User: How can a nanobody grip a site that mixes greasy side chains and exposed strand backbone with charged neighbors? The target is a bacterial GIY-YIG domain-containing protein.

Target sequence: MYYFYILRCSDSSLYCGMTSNLEKRVGEHNSNSSKGAKYLRSKKPVVLVYSETFPDIKTAMNRELQIKRWTKDKKEALIKGDVELLKKL

Starting nanobody: EVQLLESGGGEVQPGGSLRLSCAASGFTFSSSGMSWYRQAPGKQREWVSTILDNGNTYYAESVKGRFTISRDNAKNTLYLQMSSLRAEDTAVYYCARAVKIGGLIDVNRADVWGQGTLVTVKP

This is the structural model for those sequences.
Amino acid sequence: MYYFYILRCSDSSLYCGMTSNLEKRVGEHNSNSSKGAKYLRSKKPVVLVYSETFPDIKTAMNRELQIKRWTKDKKEALIKGDVELLKKL
Amino acid sequence: EVQLLESGGGEVQPGGSLRLSCAASGFTFSSSGMSWYRQAPGKQREWVSTILDNGNTYYAESVKGRFTISRDNAKNTLYLQMSSLRAEDTAVYYCARAVKIGGLIDVNRADVWGQGTLVTVKP
């Protein structure tokens, strides 16, 4: 089982990631460990605002690559679940 | 018995303000993250704001700068101060106790919900 996820940072920015273990990876990001993303070190605290599950790594990777290229407004529409707005953006 | 009871909803003109309250009982409120959600007619429920037990706050982009979440641990009460209200803010607002994953609050997960209070912003 693989996860795509989005974190909301303290400065309102969004961080996208993919993992096979959501609890472990989010825990690494939340800790002071060098295993967490460097981008997030100055932007704590963070919250989890979105996740999707996938049965295989290729599908999860493709979803992450797709969404990382989106504008912030498009990512916010995804987080909100506003399908009609997401289509327009 | 764990309970959350919202109040403070009502009708308001565009640009107006309301303050919602949520009375909590049956759990250690001061140690819990707390959230507000809303559900507009015909739409999915959406996350609005979260306040952590340490006081840190988070907001959905659509409400940032207009809404303020706060808590009073002595009174076991969660608040949402809404200002600059717009027609799209019309919804039933729910108080909820947040759930953590990996030590972080997951804004899409709550294990206790209130019954909701209606906020109507007149067009």

Model: It has to cover nonpolar surface while giving buried polar groups new partners in place of water. All structures and binding effects here are computed, not measured. Numbering is sequential along each chain, and each step modifies the template, the best design so far.

User: What if binder Leu104 changes to Asp?

Model: This CDR3 leucine rests against target Val26, Asn30 and Val46. Computed binding drops sharply. No reliable arrangement emerges, but burying a carboxylate among valines is probably costly.

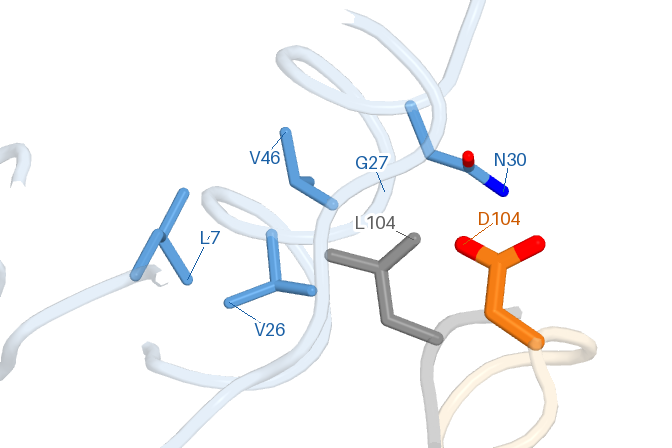
Leu104 to Asp near target Val26, Asn30 and Val46, with the old side chain gray, the new one orange and target residues blue. The close-ups each come from a single predicted structure, whose polar contacts are dashed; the description keeps to bonds found in a majority of the models.

User: And Asn56 to Thr with Asp106 to Trp?

Model: Asn56 touches target Pro45, and Asp106 touches target Leu48. The calculation strongly disfavors the pair. With the binder's placement uncertain, neither substitution can be singled out.

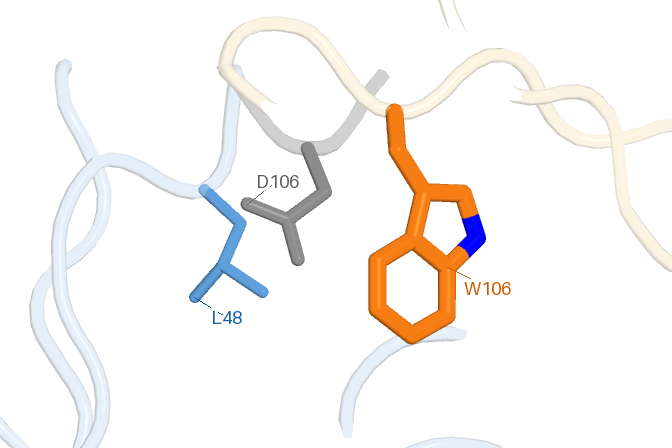
Asp106 to Trp beside target Leu48.

User: Tyr58 to Arg with Asn108 to Leu?

Model: Tyr58 lies against target Pro45 and Val47 and hydrogen-bonds to the Pro45 backbone, while Asn108 bonds to the backbone of target Val49. This step is predicted to destabilize the complex greatly. The geometry is unresolved, though leucine's side chain cannot hydrogen-bond.

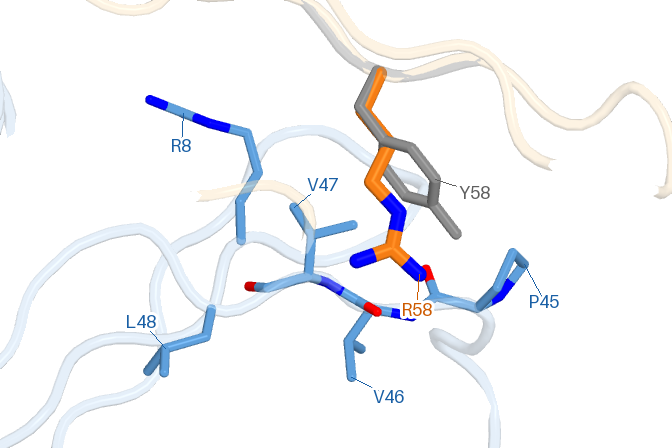
Tyr58 to Arg near target Arg8, Pro45 and Val47.

User: What about Tyr59 to Phe with Asn108 to Asp?

Model: Tyr59 has no lasting target contact, while Asn108 has its bond to target Val49. Computed binding falls steeply, leaving no dependable structure. Losing the amide's hydrogen-bond donor may matter, but that substitution is not isolated.

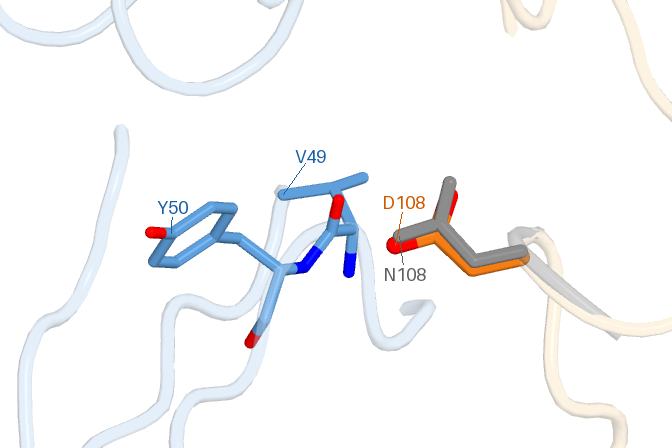
Asn108 to Asp beside target Val49 and Tyr50.

User: Tyr58 to Val with Val107 to Leu?

Model: Tyr58 covers target Pro45 and Val47. Val107 meets target Val47 and Val49 and pairs its backbone with target Leu48. The combination is heavily disfavored by the calculation. Contacts are uncertain, but reshaping both neighbors of target Val47 could spoil the fit.

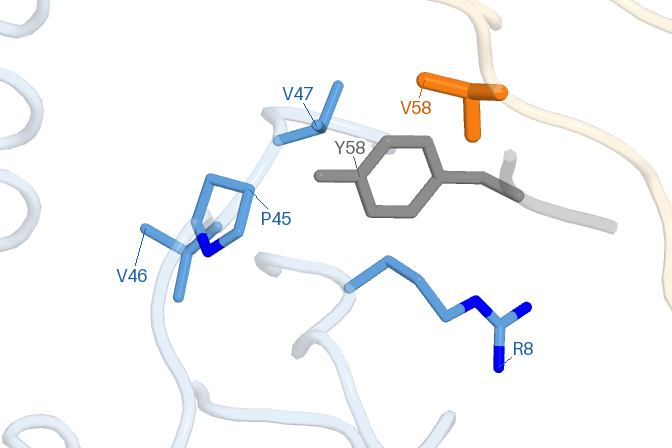
Tyr58 to Val near target Pro45 and Val47.

User: How does Leu104 to Ile with Asp106 to Asn fare?

Model: Leu104 contacts target Val26, Asn30 and Val46, and Asp106 contacts target Leu48. Computed binding goes down. Without a trustworthy structure, altered branching and lost charge both remain possible causes.

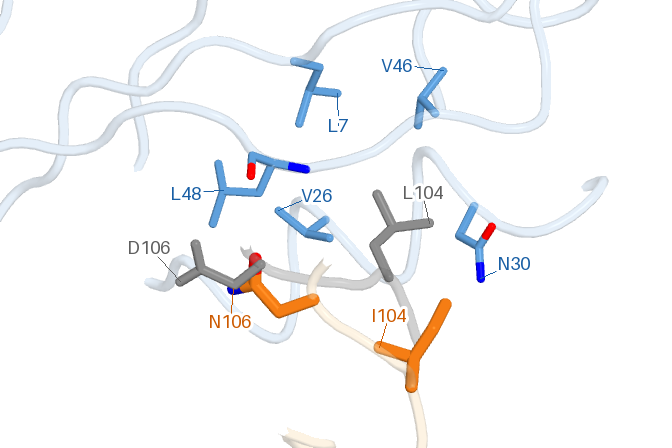
Leu104 to Ile and Asp106 to Asn near target Val26, Val46 and Leu48.

User: Gly103 to Tyr?

Model: The glycine's backbone hydrogen-bonds to target Asn30. The substitution is predicted to destabilize the complex. Its geometry is unclear, but the loop may need glycine's small size or backbone freedom.

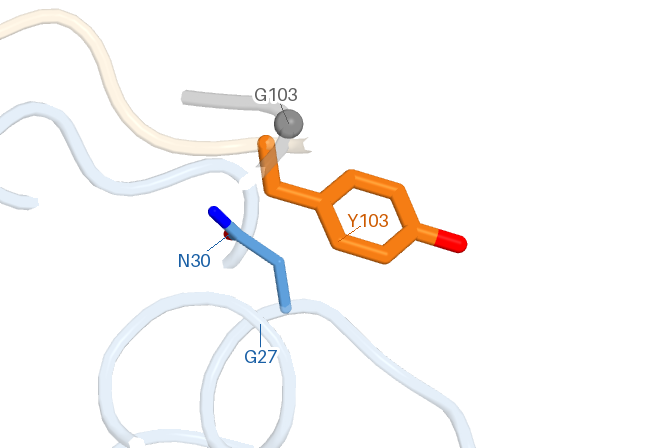
Gly103 to Tyr beside target Gly27 and Asn30.

User: What does Tyr58 to Arg do alone?

Model: It removes the ring lying on target Pro45 and Val47. The calculation disfavors it, less severely than when paired with Asn108 to Leu. No placement is convincing, though lost ring packing or repulsion from target Arg8 could contribute.

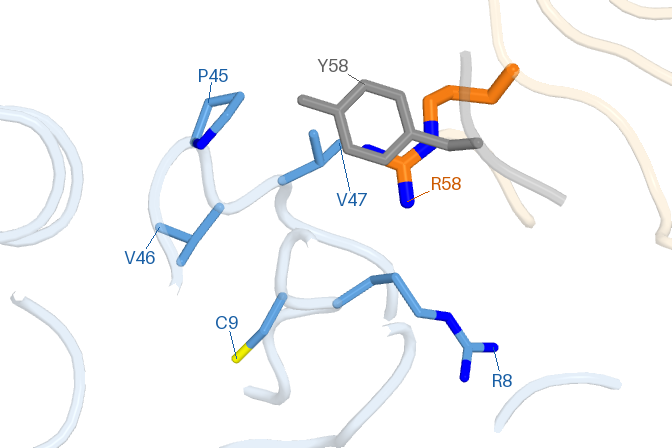
Tyr58 to Arg with target Arg8, Pro45 and Val47.

User: Gly103 to Leu with Asp106 to Trp?

Model: The original residues meet target Asn30 and Leu48, respectively. Computed binding goes far down. The binder has no settled position, perhaps because the added bulk distorts CDR3.

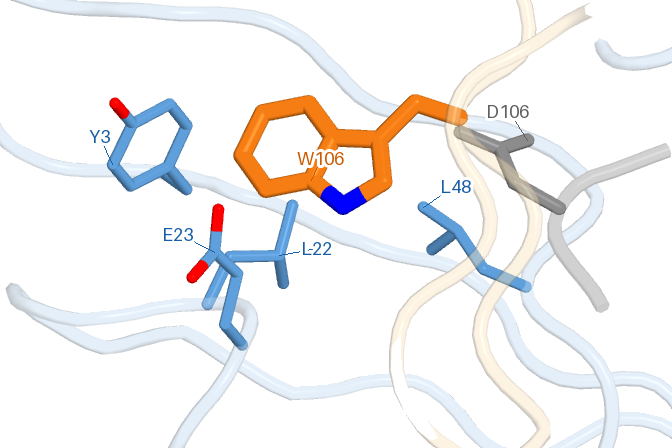
Asp106 to Trp near target Leu22, Glu23 and Leu48.

User: Tyr58 to Asn with Val107 to Leu?

Model: Both original residues touch target Val47, with Tyr58 also on target Pro45 and Val107 on target Val49. The pair is disfavored by the calculation. The loss is milder than with valine at 58, but no reliable contacts explain why.

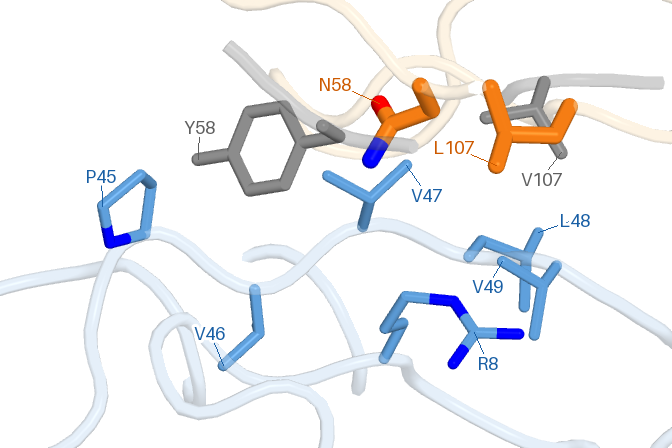
Tyr58 to Asn and Val107 to Leu near target Pro45, Val47 and Val49.

User: And Gly102 to Asn?

Model: Gly102 only grazes target Glu23, Val26, Gly27 and Asn30. A large destabilization is predicted. The resulting structure is doubtful, but there may be little room for a side chain against this helix.

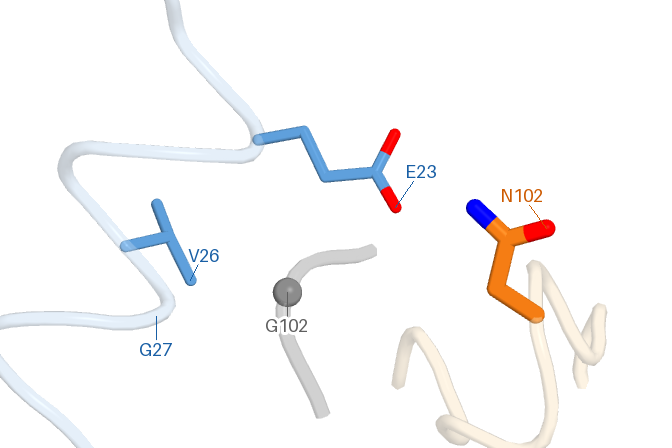
Gly102 to Asn beside target Glu23, Val26 and Gly27.

User: Leu104 to Arg?

Model: This replaces the leucine among target Val26, Asn30 and Val46. Computed binding plunges, with no credible bound arrangement. Both charges fare poorly here, suggesting that the patch needs a nonpolar partner.

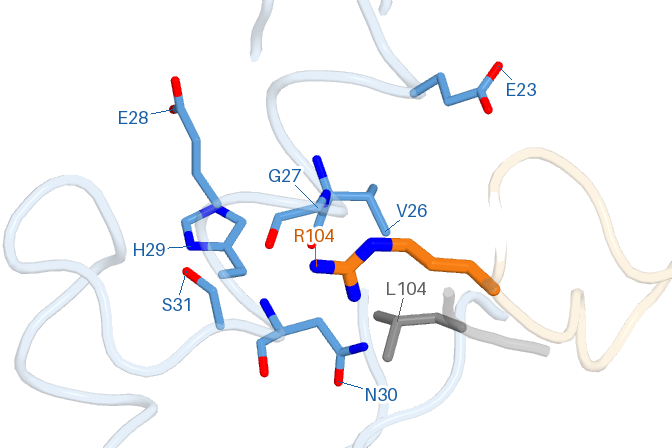
Leu104 to Arg near target Val26, Gly27 and Asn30.

User: Tyr59 to Gln with Gly102 to Asn?

Model: Tyr59 lacks a consistent target partner, and Gly102 skims the helix around target Gly27. The calculation strongly disfavors this step and cannot place the binder securely. Asn102 alone has a similar effect, so it may account for the loss.

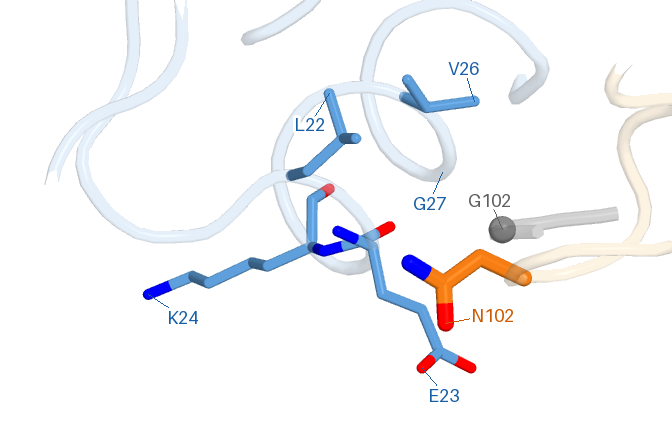
Gly102 to Asn near target Leu22, Glu23 and Gly27.

User: Asn56 to Ala with Leu104 to Ile?

Model: Asn56 leans on target Pro45, and Leu104 on target Val26, Asn30 and Val46. Computed binding goes up sharply, and both substitutions enter the template.

Ala56 makes no persistent contact. Ile104 keeps leucine's partners and adds target Val47 and Leu48, so its branching near the backbone may suit the strand. However, Ile104 is disfavored by the calculation alongside Asn106, and neither of the present substitutions appears alone, so the credit belongs to the pair.

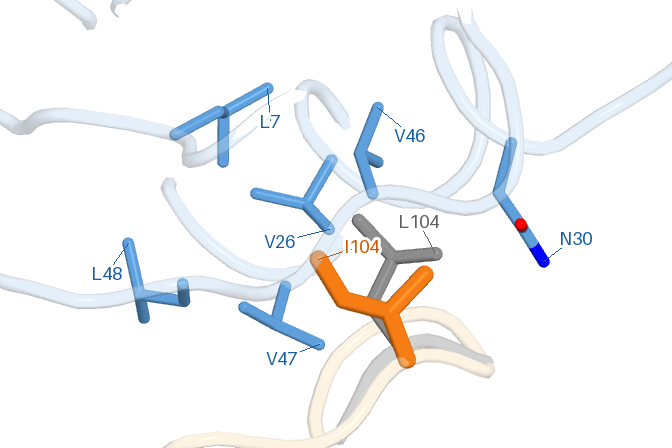
Leu104 to Ile among target Val26, Asn30, Val46, Val47 and Leu48.

User: What about Tyr58 to Phe?

Model: In this template, Tyr58 touches target Pro45 and Val47 without its earlier hydrogen bond. The substitution is predicted to stabilize the complex and is carried forward.

Phe58 retains those partners and adds target Arg8 and Val46. Binder Leu52 now meets target Pro45, while binder Glu61 gains contact with target Glu76 and loses a hydrogen bond to target Ser12. Shedding a hydroxyl with no target partner plausibly lets the ring settle closer.

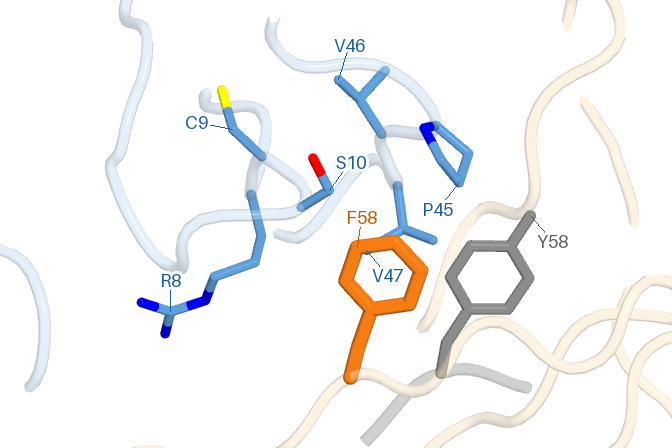
Tyr58 to Phe near target Arg8, Pro45, Val46 and Val47.

User: Gly102 to Glu?

Model: Gly102 still brushes target Glu23, Val26, Gly27 and Asn30. The calculation strongly disfavors the substitution.

Glu102 only grazes target Gly27. Binder Ile101 loses target Leu22, and Ile104 loses target Val46 and Val47, although binder Phe58 and Lys64 gain packing against target Cys9 and Ser12, respectively. As with asparagine, a side chain here probably displaces the loop.

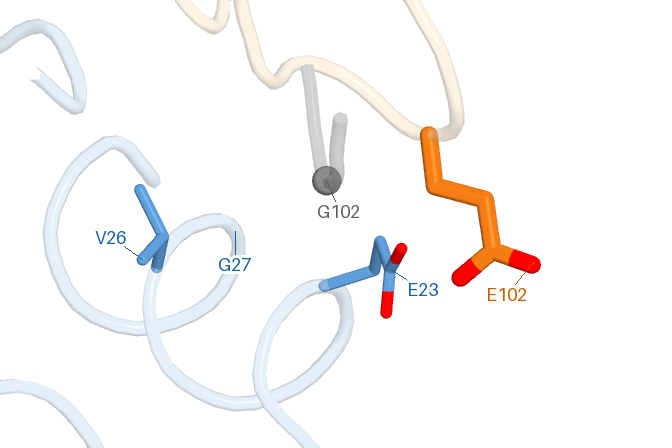
Gly102 to Glu beside target Glu23, Val26 and Gly27.

User: Asp106 to Trp by itself?

Model: Asp106 sits against target Leu48. Computed binding falls a long way, and the bound geometry is undetermined. The indole may be too large, or the charge may matter, since the step containing Asn106 also loses ground.

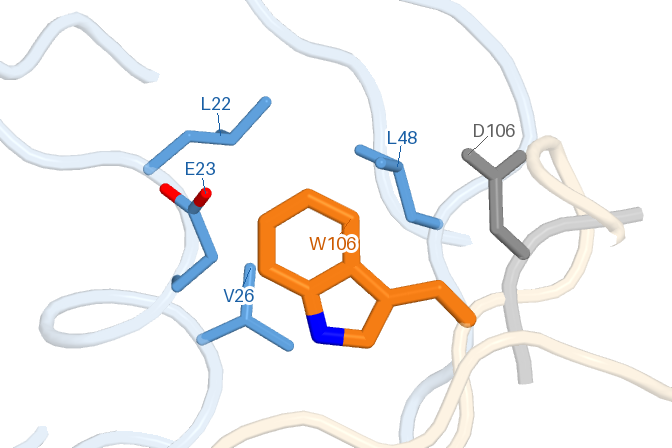
Asp106 to Trp near target Leu22, Val26 and Leu48.

User: Tyr59 to Pro with Ile105 to Tyr?

Model: Tyr59 just reaches target Arg8, and Ile105 pairs its backbone with that of target Leu48. The calculation favors this step, and both substitutions join the template.

Pro59 has no sustained target contact, and Tyr105 keeps the backbone bond. Binder Trp47 gains contact with target Val49, and Gly103 regains its bond to target Asn30. The benefit may be indirect, through loop shape, and cannot be assigned to either substitution.

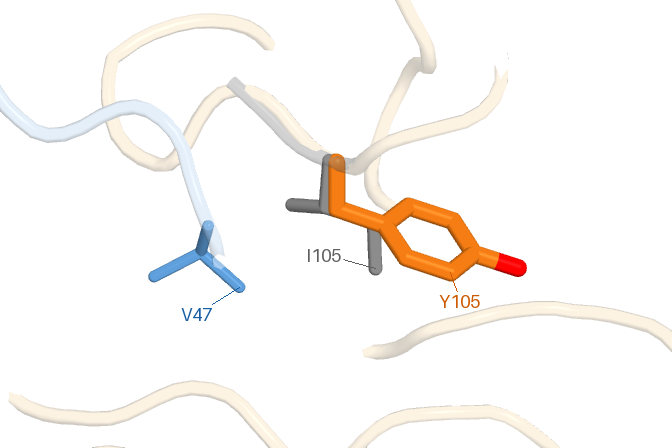
Ile105 to Tyr beside target Val47.

User: Which design ranks best overall?

Model: The one carrying Ala56, Phe58, Pro59, Ile104 and Tyr105. Its interface is confidently modelled, and its computed binding is far above that of the start.

Final sequence: EVQLLESGGGEVQPGGSLRLSCAASGFTFSSSGMSWYRQAPGKQREWVSTILDNGATFPAESVKGRFTISRDNAKNTLYLQMSSLRAEDTAVYYCARAVKIGGIYDVNRADVWGQGTLVTVKP

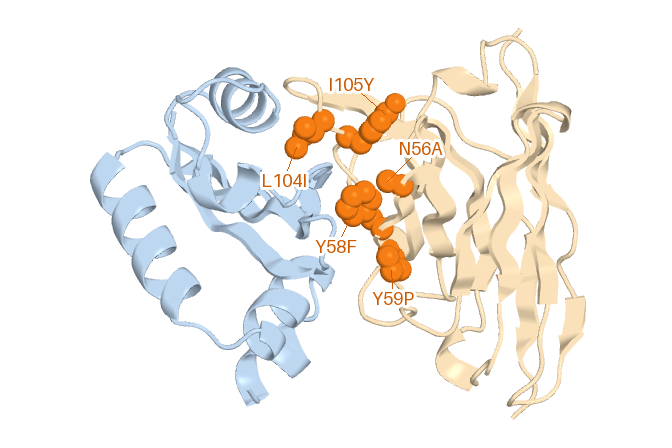
The whole final complex, with the target pale blue, the binder pale orange and side chains that differ from the start as orange spheres.

User: What does this target want from a binder?

Model: The predictions favor nonpolar side chains along target Pro45 to Val49: a phenyl ring at binder position 58, isoleucine at 104 in combination with Ala56, and valine at 107, supported by Trp47 and Leu52. Binder Ile101 covers target Leu22 and Glu23.

Hydrogen bonds align CDR3 in the model. The backbones of binder Tyr105 and Val107 pair with target Leu48, Asn108 bonds to the backbone of target Val49, and Gly103 to target Asn30. In the framework, Glu46 and Glu61 form salt bridges with target Lys80 and Arg8, respectively, and Lys64 bonds to target Ser12, though no step tests these residues.

The predictions also favor keeping glycine at binder positions 102 and 103, and avoiding charge at 104, arginine at 58 and tryptophan at 106. Keeping Val107 and Asn108 looks prudent too, although that evidence comes only from paired substitutions.